Nanobody design against an archaeal MPN domain-containing protein

The target was an MPN domain-containing protein from Archaea. The site combined a helical face with a neighbouring strand and nearby loops, and the binder was a 126-residue nanobody. All structures and binding outcomes described here were computed, not measured.

Target sequence: MSWKIKKNVLDSILAFSKSFYPNEFSALLFCDLDTHVIKDIYFLPGTYSNDHSAYLRLDLAPMSLSLVGSIHSHPTGKGKPSLADLNFFSSKDINIITYFPFCLDCYECYNSKGEKISLEIVD

Starting nanobody: EVQLVESGGGLVQAGDSLRLSCTASGRTSGPAQFAWFRQAPGKEREFVSVIIWLVGTTDYADSVRGRFSISADSAKNTVYLQMNSLKPEDTAVYYCAVNTRGGISFEAREELYDHWGQGTQVTVSS

Here is the predicted structure of the unmutated complex.
Amino acid sequence: MSWKIKKNVLDSILAFSKSFYPNEFSALLFCDLDTHVIKDIYFLPGTYSNDHSAYLRLDLAPMSLSLVGSIHSHPTGKGKPSLADLNFFSSKDINIITYFPFCLDCYECYNSKGEKISLEIVD
Amino acid sequence: EVQLVESGGGLVQAGDSLRLSCTASGRTSGPAQFAWFRQAPGKEREFVSVIIWLVGTTDYADSVRGRFSISADSAKNTVYLQMNSLKPEDTAVYYCAVNTRGGISFEAREELYDHWGQGTQVTVSS
């Protein structure tokens, strides 16, 4: 079964990944509870790359039924997950890795077991 | 802490263009999401357009798509709404809003926005 994501959300994820390069961009993915389309993201700690800590956002995430996944960027290498990535993926149904140079198809998706899964882009 | 001031409203004729400005004062940390909403007399406030600060991704309500354009000037802490081909049904008070809570959603929901301007009147005569 493939996951679905709103086009403007995916475009934003790629744009943030590019804007944060060479630093990593990370966020949590939220879906619509009825359609299971990924429609919102919330930034993770350290994402801002400034003197503000994003740790205040952690209290928004842990227990929501609409929280389904994660996204983080790879400033080097391709979209292959590291061991640390695989540990992080294990609690989430869909995990997106975007990778340099963050073109429209410069991402890979993984399930909680680190297996590649498909992602359908919707409007 | 964050304050938004709209300007640029006025009376125009159908077919004219008008440019609204929304200047933010105070600090927003990280990426922020700015939107325009409008409220016509006797109607509910409705979503018009959104822009994601820093990356420039945008979206529009179907009723204005192709006629309105949202943009930002980070040097001036200002978001703009360029309104072209104005129609009498565009008559409304236009409000600028910002979501500073560290998330992004393209949903047309007022509850996403934690700070609002006081609004600027746009009147389009037939």

Residues are numbered sequentially along each chain, not by an antibody scheme. In the starting model, the nanobody's CDR2 met the helical face at target N8, S12, A15 and F16, and CDR1 reached target F16, F43, Y48 and H52. CDR3 ran alongside target K39 to F43. All mutations were in the nanobody, and each candidate was built on the running best.

1. Binding was evaluated for G102S with I104V, which together were predicted to hurt it severely. These CDR3 positions had made backbone hydrogen bonds with target F43 and I41 respectively, and I104 had packed against target F16, I41 and F43. No reliable bound arrangement emerged. Losing glycine's flexibility or trimming the hydrophobic side chain could each have been responsible, and the pair was dropped.

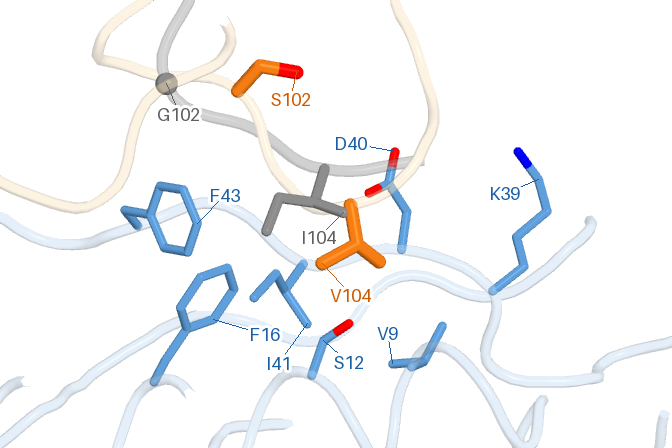
G102S and I104V near target F16, I41 and F43, with old side chains in gray, new ones in orange and target residues in blue. These views use one predicted model apiece and draw its polar contacts as dashes; only those that persist from model to model count as bonds in the text.

2. In the R101K variant, the predicted bond with the target was about as strong as in the running best. The CDR3 arginine had made a backbone-mediated hydrogen bond with target R57, whereas lysine only grazed target Y42. That hydrogen bond appeared dispensable, but with no gain, arginine stayed.

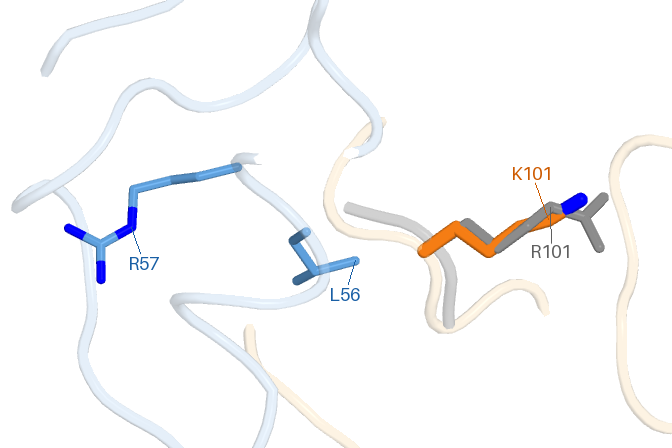
R101K beside target L56 and R57.

3. Here G103I raised predicted binding. The CDR3 glycine had only brushed target I41 and Y42, while isoleucine packed against target Y42 and L60. Binder R109 also gained a salt bridge with target D40. The new side chain probably covered hydrophobic surface that glycine had left unused, and this candidate became the running best.

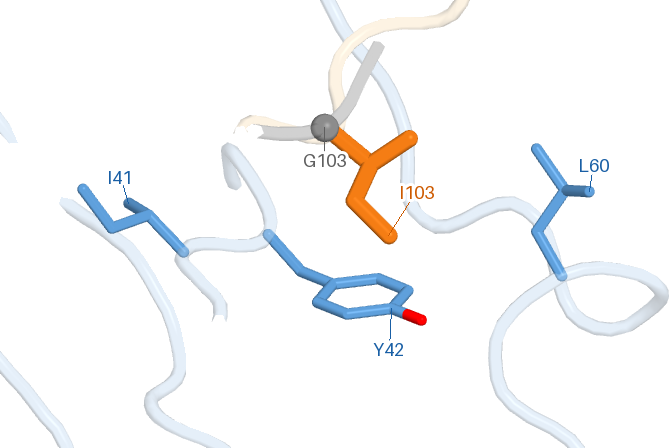
G103I among target I41, Y42 and L60.

4. Binding was evaluated for D59T, which was predicted neither to help nor to hurt appreciably. The CDR2 aspartate had hydrogen-bonded to target N8, and threonine made no lasting contact. Binder E107 also lost its packing on target K39, but moved clear of the like-charged target D32 and D40. The hydrogen bond seemed to add little, and the mutation was not kept.

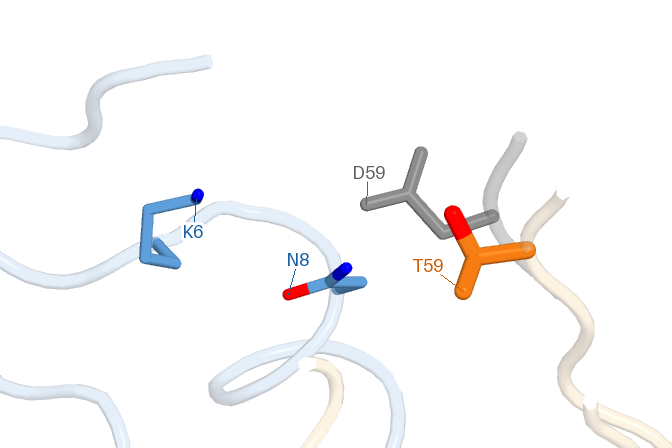
D59T near target K6 and N8.

5. In the variant carrying I103L and F106L, both in CDR3, the predicted bond was weaker than in the running best. L103 still packed on target Y42 but exchanged target L60 for M63, and L106 kept target N8 but lost V9. The binder shifted, and its I104 came away from target F16 and F43. Side-chain shape apparently mattered as well as hydrophobicity, though neither mutation could be blamed alone. Both were discarded.

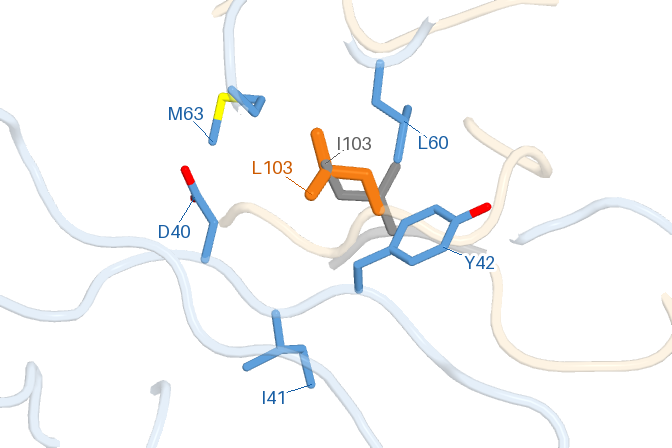
I103L among target Y42, L60 and M63.

6. Here S105D lowered predicted binding. The CDR3 serine had hydrogen-bonded to target D40, and aspartate instead pressed a negative charge against that acidic residue. Binder P31 also lost its packing on target F16. Trading a hydrogen bond for repulsion was the likely cause, and serine was retained.

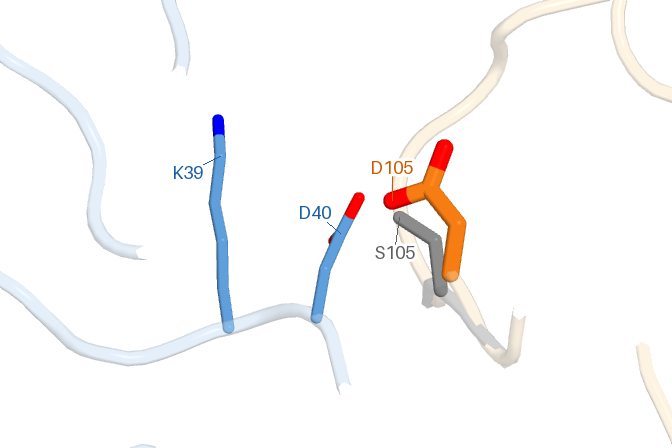
S105D beside target K39 and D40.

7. Binding was evaluated for D59S with R101S, which left the prediction about level. S59 gave up the hydrogen bond to target N8 and barely reached it. R101, by now packed on target L60 and close to the like-charged target R57, became a serine that only skimmed target Y55, R57 and L60. Relief of repulsion may have offset the lost contacts, or both positions may have mattered little. Neither mutation was adopted.

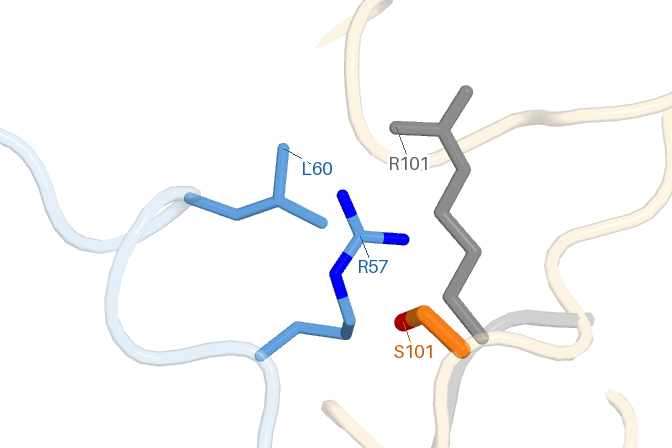
R101S near target R57 and L60.

8. In the F106N variant, the predicted bond was far weaker than in the running best. The CDR3 phenylalanine had rested against target N8 and V9, and with asparagine the complex could not be modelled convincingly. A small polar amide presumably could not replace the ring's broad nonpolar surface, so phenylalanine stayed.

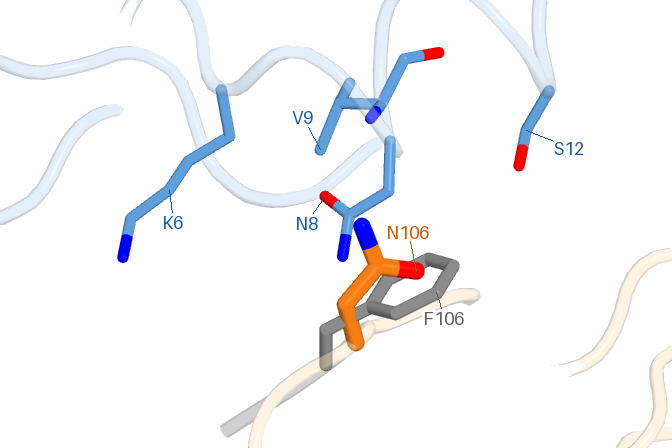
F106N near target N8, V9 and S12.

9. Here R101F kept predicted binding roughly steady. Phenylalanine preserved the packing on target L60 and packed on target R57 in place of the like-charge approach. Binder E107 also moved away from target D32 and D40. These favorable-looking changes brought no gain, suggesting that position 101 was indifferent to side-chain chemistry. The running best was unchanged.

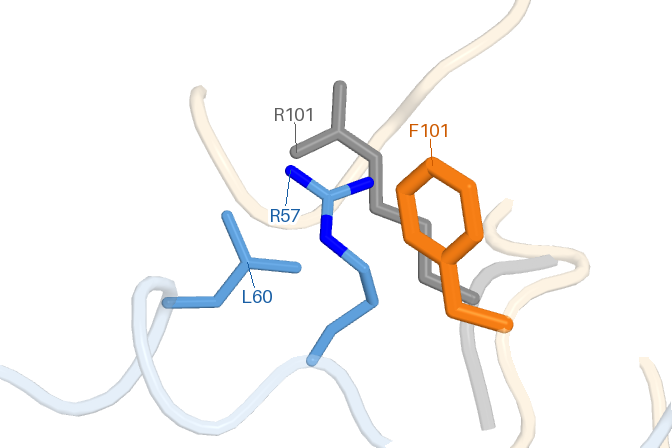
R101F beside target R57 and L60.

10. Binding was evaluated for I104Q, which was predicted to hurt it greatly. Isoleucine had sat among target F16, I41 and F43 while its backbone paired with that of I41. Glutamine left no dependable model of the complex, probably because burying an amide in this hydrophobic patch was costly. The mutation was rejected.

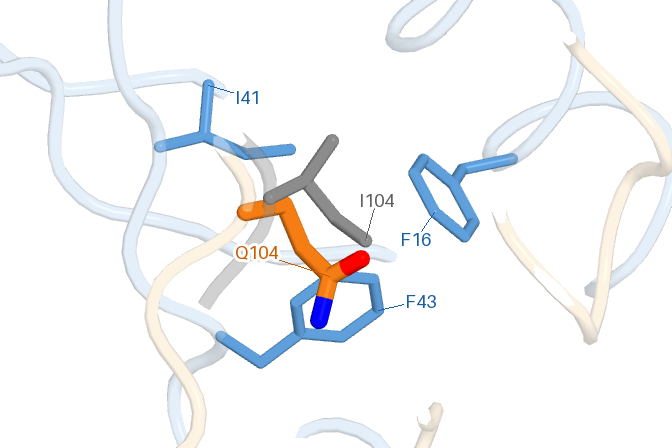
I104Q among target F16, I41 and F43.

11. In the variant combining S105Y and E111Q in CDR3, the predicted bond was much weaker than in the running best. S105 had hydrogen-bonded to target D40, whereas E111 had only grazed target L60. The mutant could not be placed on the target with confidence. Crowding by tyrosine was plausible, but the lost charge at 111 was not tested separately. Both were dropped.

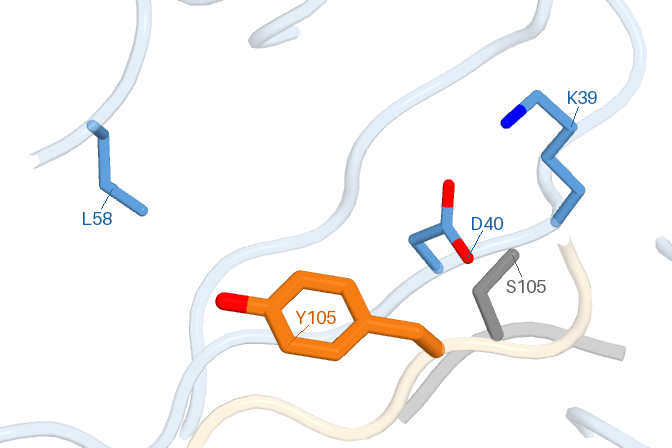
S105Y near target K39, D40 and L58.

12. Here T57V raised predicted binding. The CDR2 threonine had packed on target D11 and hydrogen-bonded to target S12. Valine, similar in shape but with a methyl in place of the hydroxyl, packed on target N8, D11 and S12. Close packing seemed worth more than the hydrogen bond, even on these polar helix residues. Binder R109 lost its salt bridge with target D40, while binder E107 moved away from the like-charged target D32. This candidate became the running best.

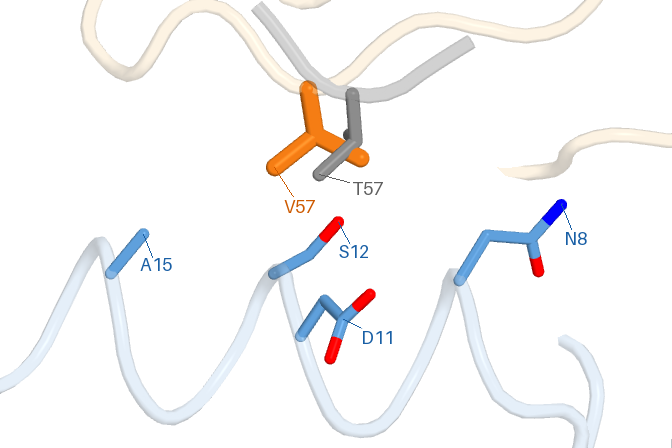
T57V against target N8, D11, S12 and A15.

13. Binding was evaluated for D59Y with R109K, which together were predicted to hurt it badly. D59 had hydrogen-bonded to target N8, and R109 in CDR3 had lightly touched target L60 and P62. No trustworthy complex was obtained. Since smaller residues had been tolerated at 59, tyrosine may have been too bulky, but the lysine could also have been responsible. Neither was carried forward.

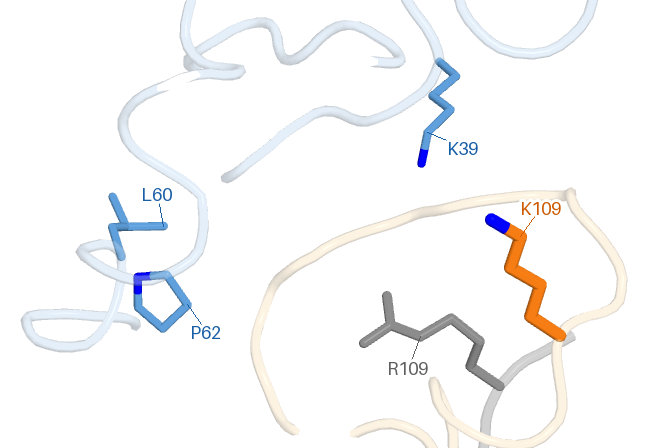
R109K near target K39, L60 and P62.

14. In the variant with P31A and L54I, the predicted bond was about as strong as in the running best. Alanine in CDR1 packed on target F43 and Y48 as proline had. In CDR2, L54 had made no persistent contact, and isoleucine just brushed target S19 and Y48. Binder V57 lost its packing on target S12. The proline ring appeared unnecessary, but the pair offered no advantage and was set aside.

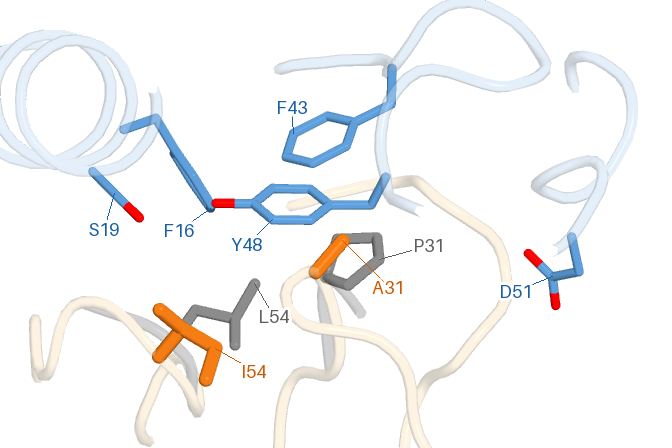
P31A and L54I near target S19, F43 and Y48.

15. Here P31G with I52V raised predicted binding greatly. Glycine only skimmed target F43 and Y48, where proline had packed, and V52 in CDR2 packed on target F16 as isoleucine had. Binder R109 regained its salt bridge with target D40, while binder E107 lost its packing on target K39. These contacts did not readily explain so large a gain. Smaller side chains and a freer CDR1 may have let the loops settle better, but neither mutation was tested alone. Both entered the running best.

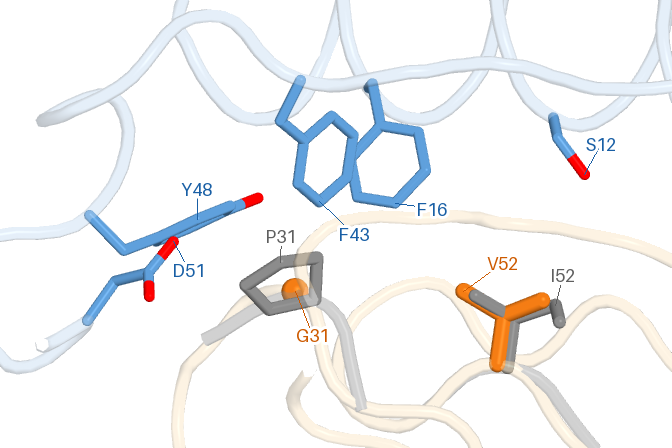
P31G and I52V near target F16, F43 and Y48.

16. Binding was evaluated for I103R with I104V, which together were predicted to hurt it severely. R103 formed a salt bridge with target D40 and both hydrogen-bonded to and packed on target Y42, but it left target L60 and approached the like-charged target K39. V104 kept all of isoleucine's contacts. Binder R109 lost its salt bridge with target D40 and its hydrogen bond to the target L60 backbone, while binder L54 and E107 gained packing on target F16 and K39 respectively. R103 may have displaced R109, or valine may have filled its patch less well. The pair was rejected.

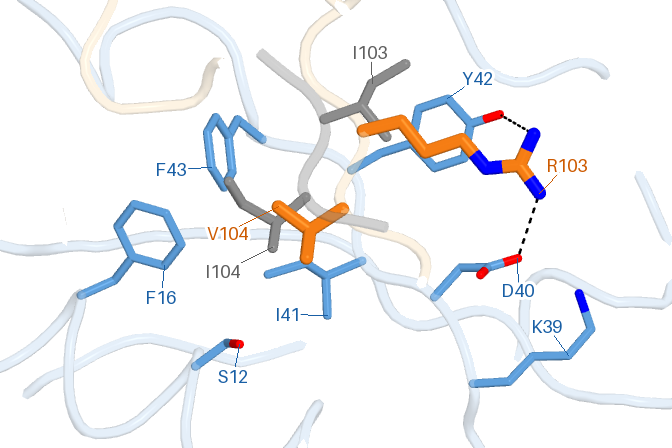
I103R and I104V near target F16, K39, D40, I41, Y42 and F43.

The overall best was candidate 15, carrying P31G, I52V, T57V and G103I. Its predicted binding was far better than that of the starting nanobody, and its interface was modelled with confidence.

Final nanobody: EVQLVESGGGLVQAGDSLRLSCTASGRTSGGAQFAWFRQAPGKEREFVSVIVWLVGVTDYADSVRGRFSISADSAKNTVYLQMNSLKPEDTAVYYCAVNTRGIISFEAREELYDHWGQGTQVTVSS

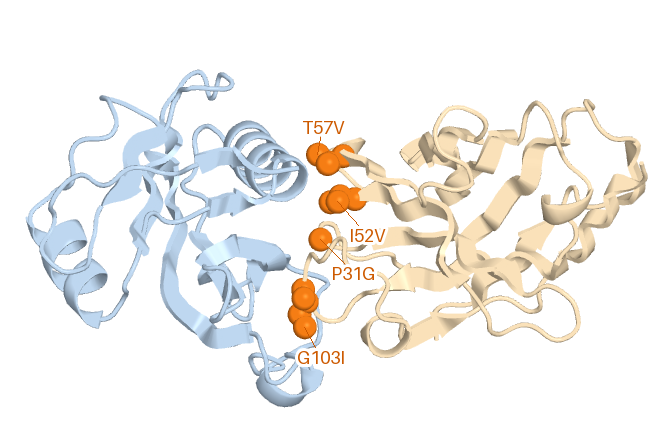
The final complex, with the target in pale blue, the nanobody in pale orange and the side chains that differ from the start as orange spheres.

The predictions favored a CDR3 that paired its backbone with target I41 and F43, through binder I104 and G102, and covered the surrounding surface with hydrophobic side chains. These were isoleucine at 104 for target F16, I41 and F43, isoleucine at 103 for target Y42 and L60, and phenylalanine at 106 for target N8 and V9. At the charged target residues, the best model placed a small hydrogen-bond donor at 105 and arginine at 109 against D40, with glutamate at 107 against K39. Along the helical face, it used compact valines at binder 52, 55 and 57, accompanied by glycine at 31 in CDR1. Binder position 101 tolerated varied chemistry, and 59 accepted small polar residues.

The predictions argued against polar amides at binder 104 or 106 and against an acid at 105 facing target D40. Tyrosine at 59 or 105, valine at 104, serine at 102, leucine or arginine at 103, leucine at 106, lysine at 109 and glutamine at 111 appeared only in pairs with weaker predicted binding, so they remained suspect without being individually implicated.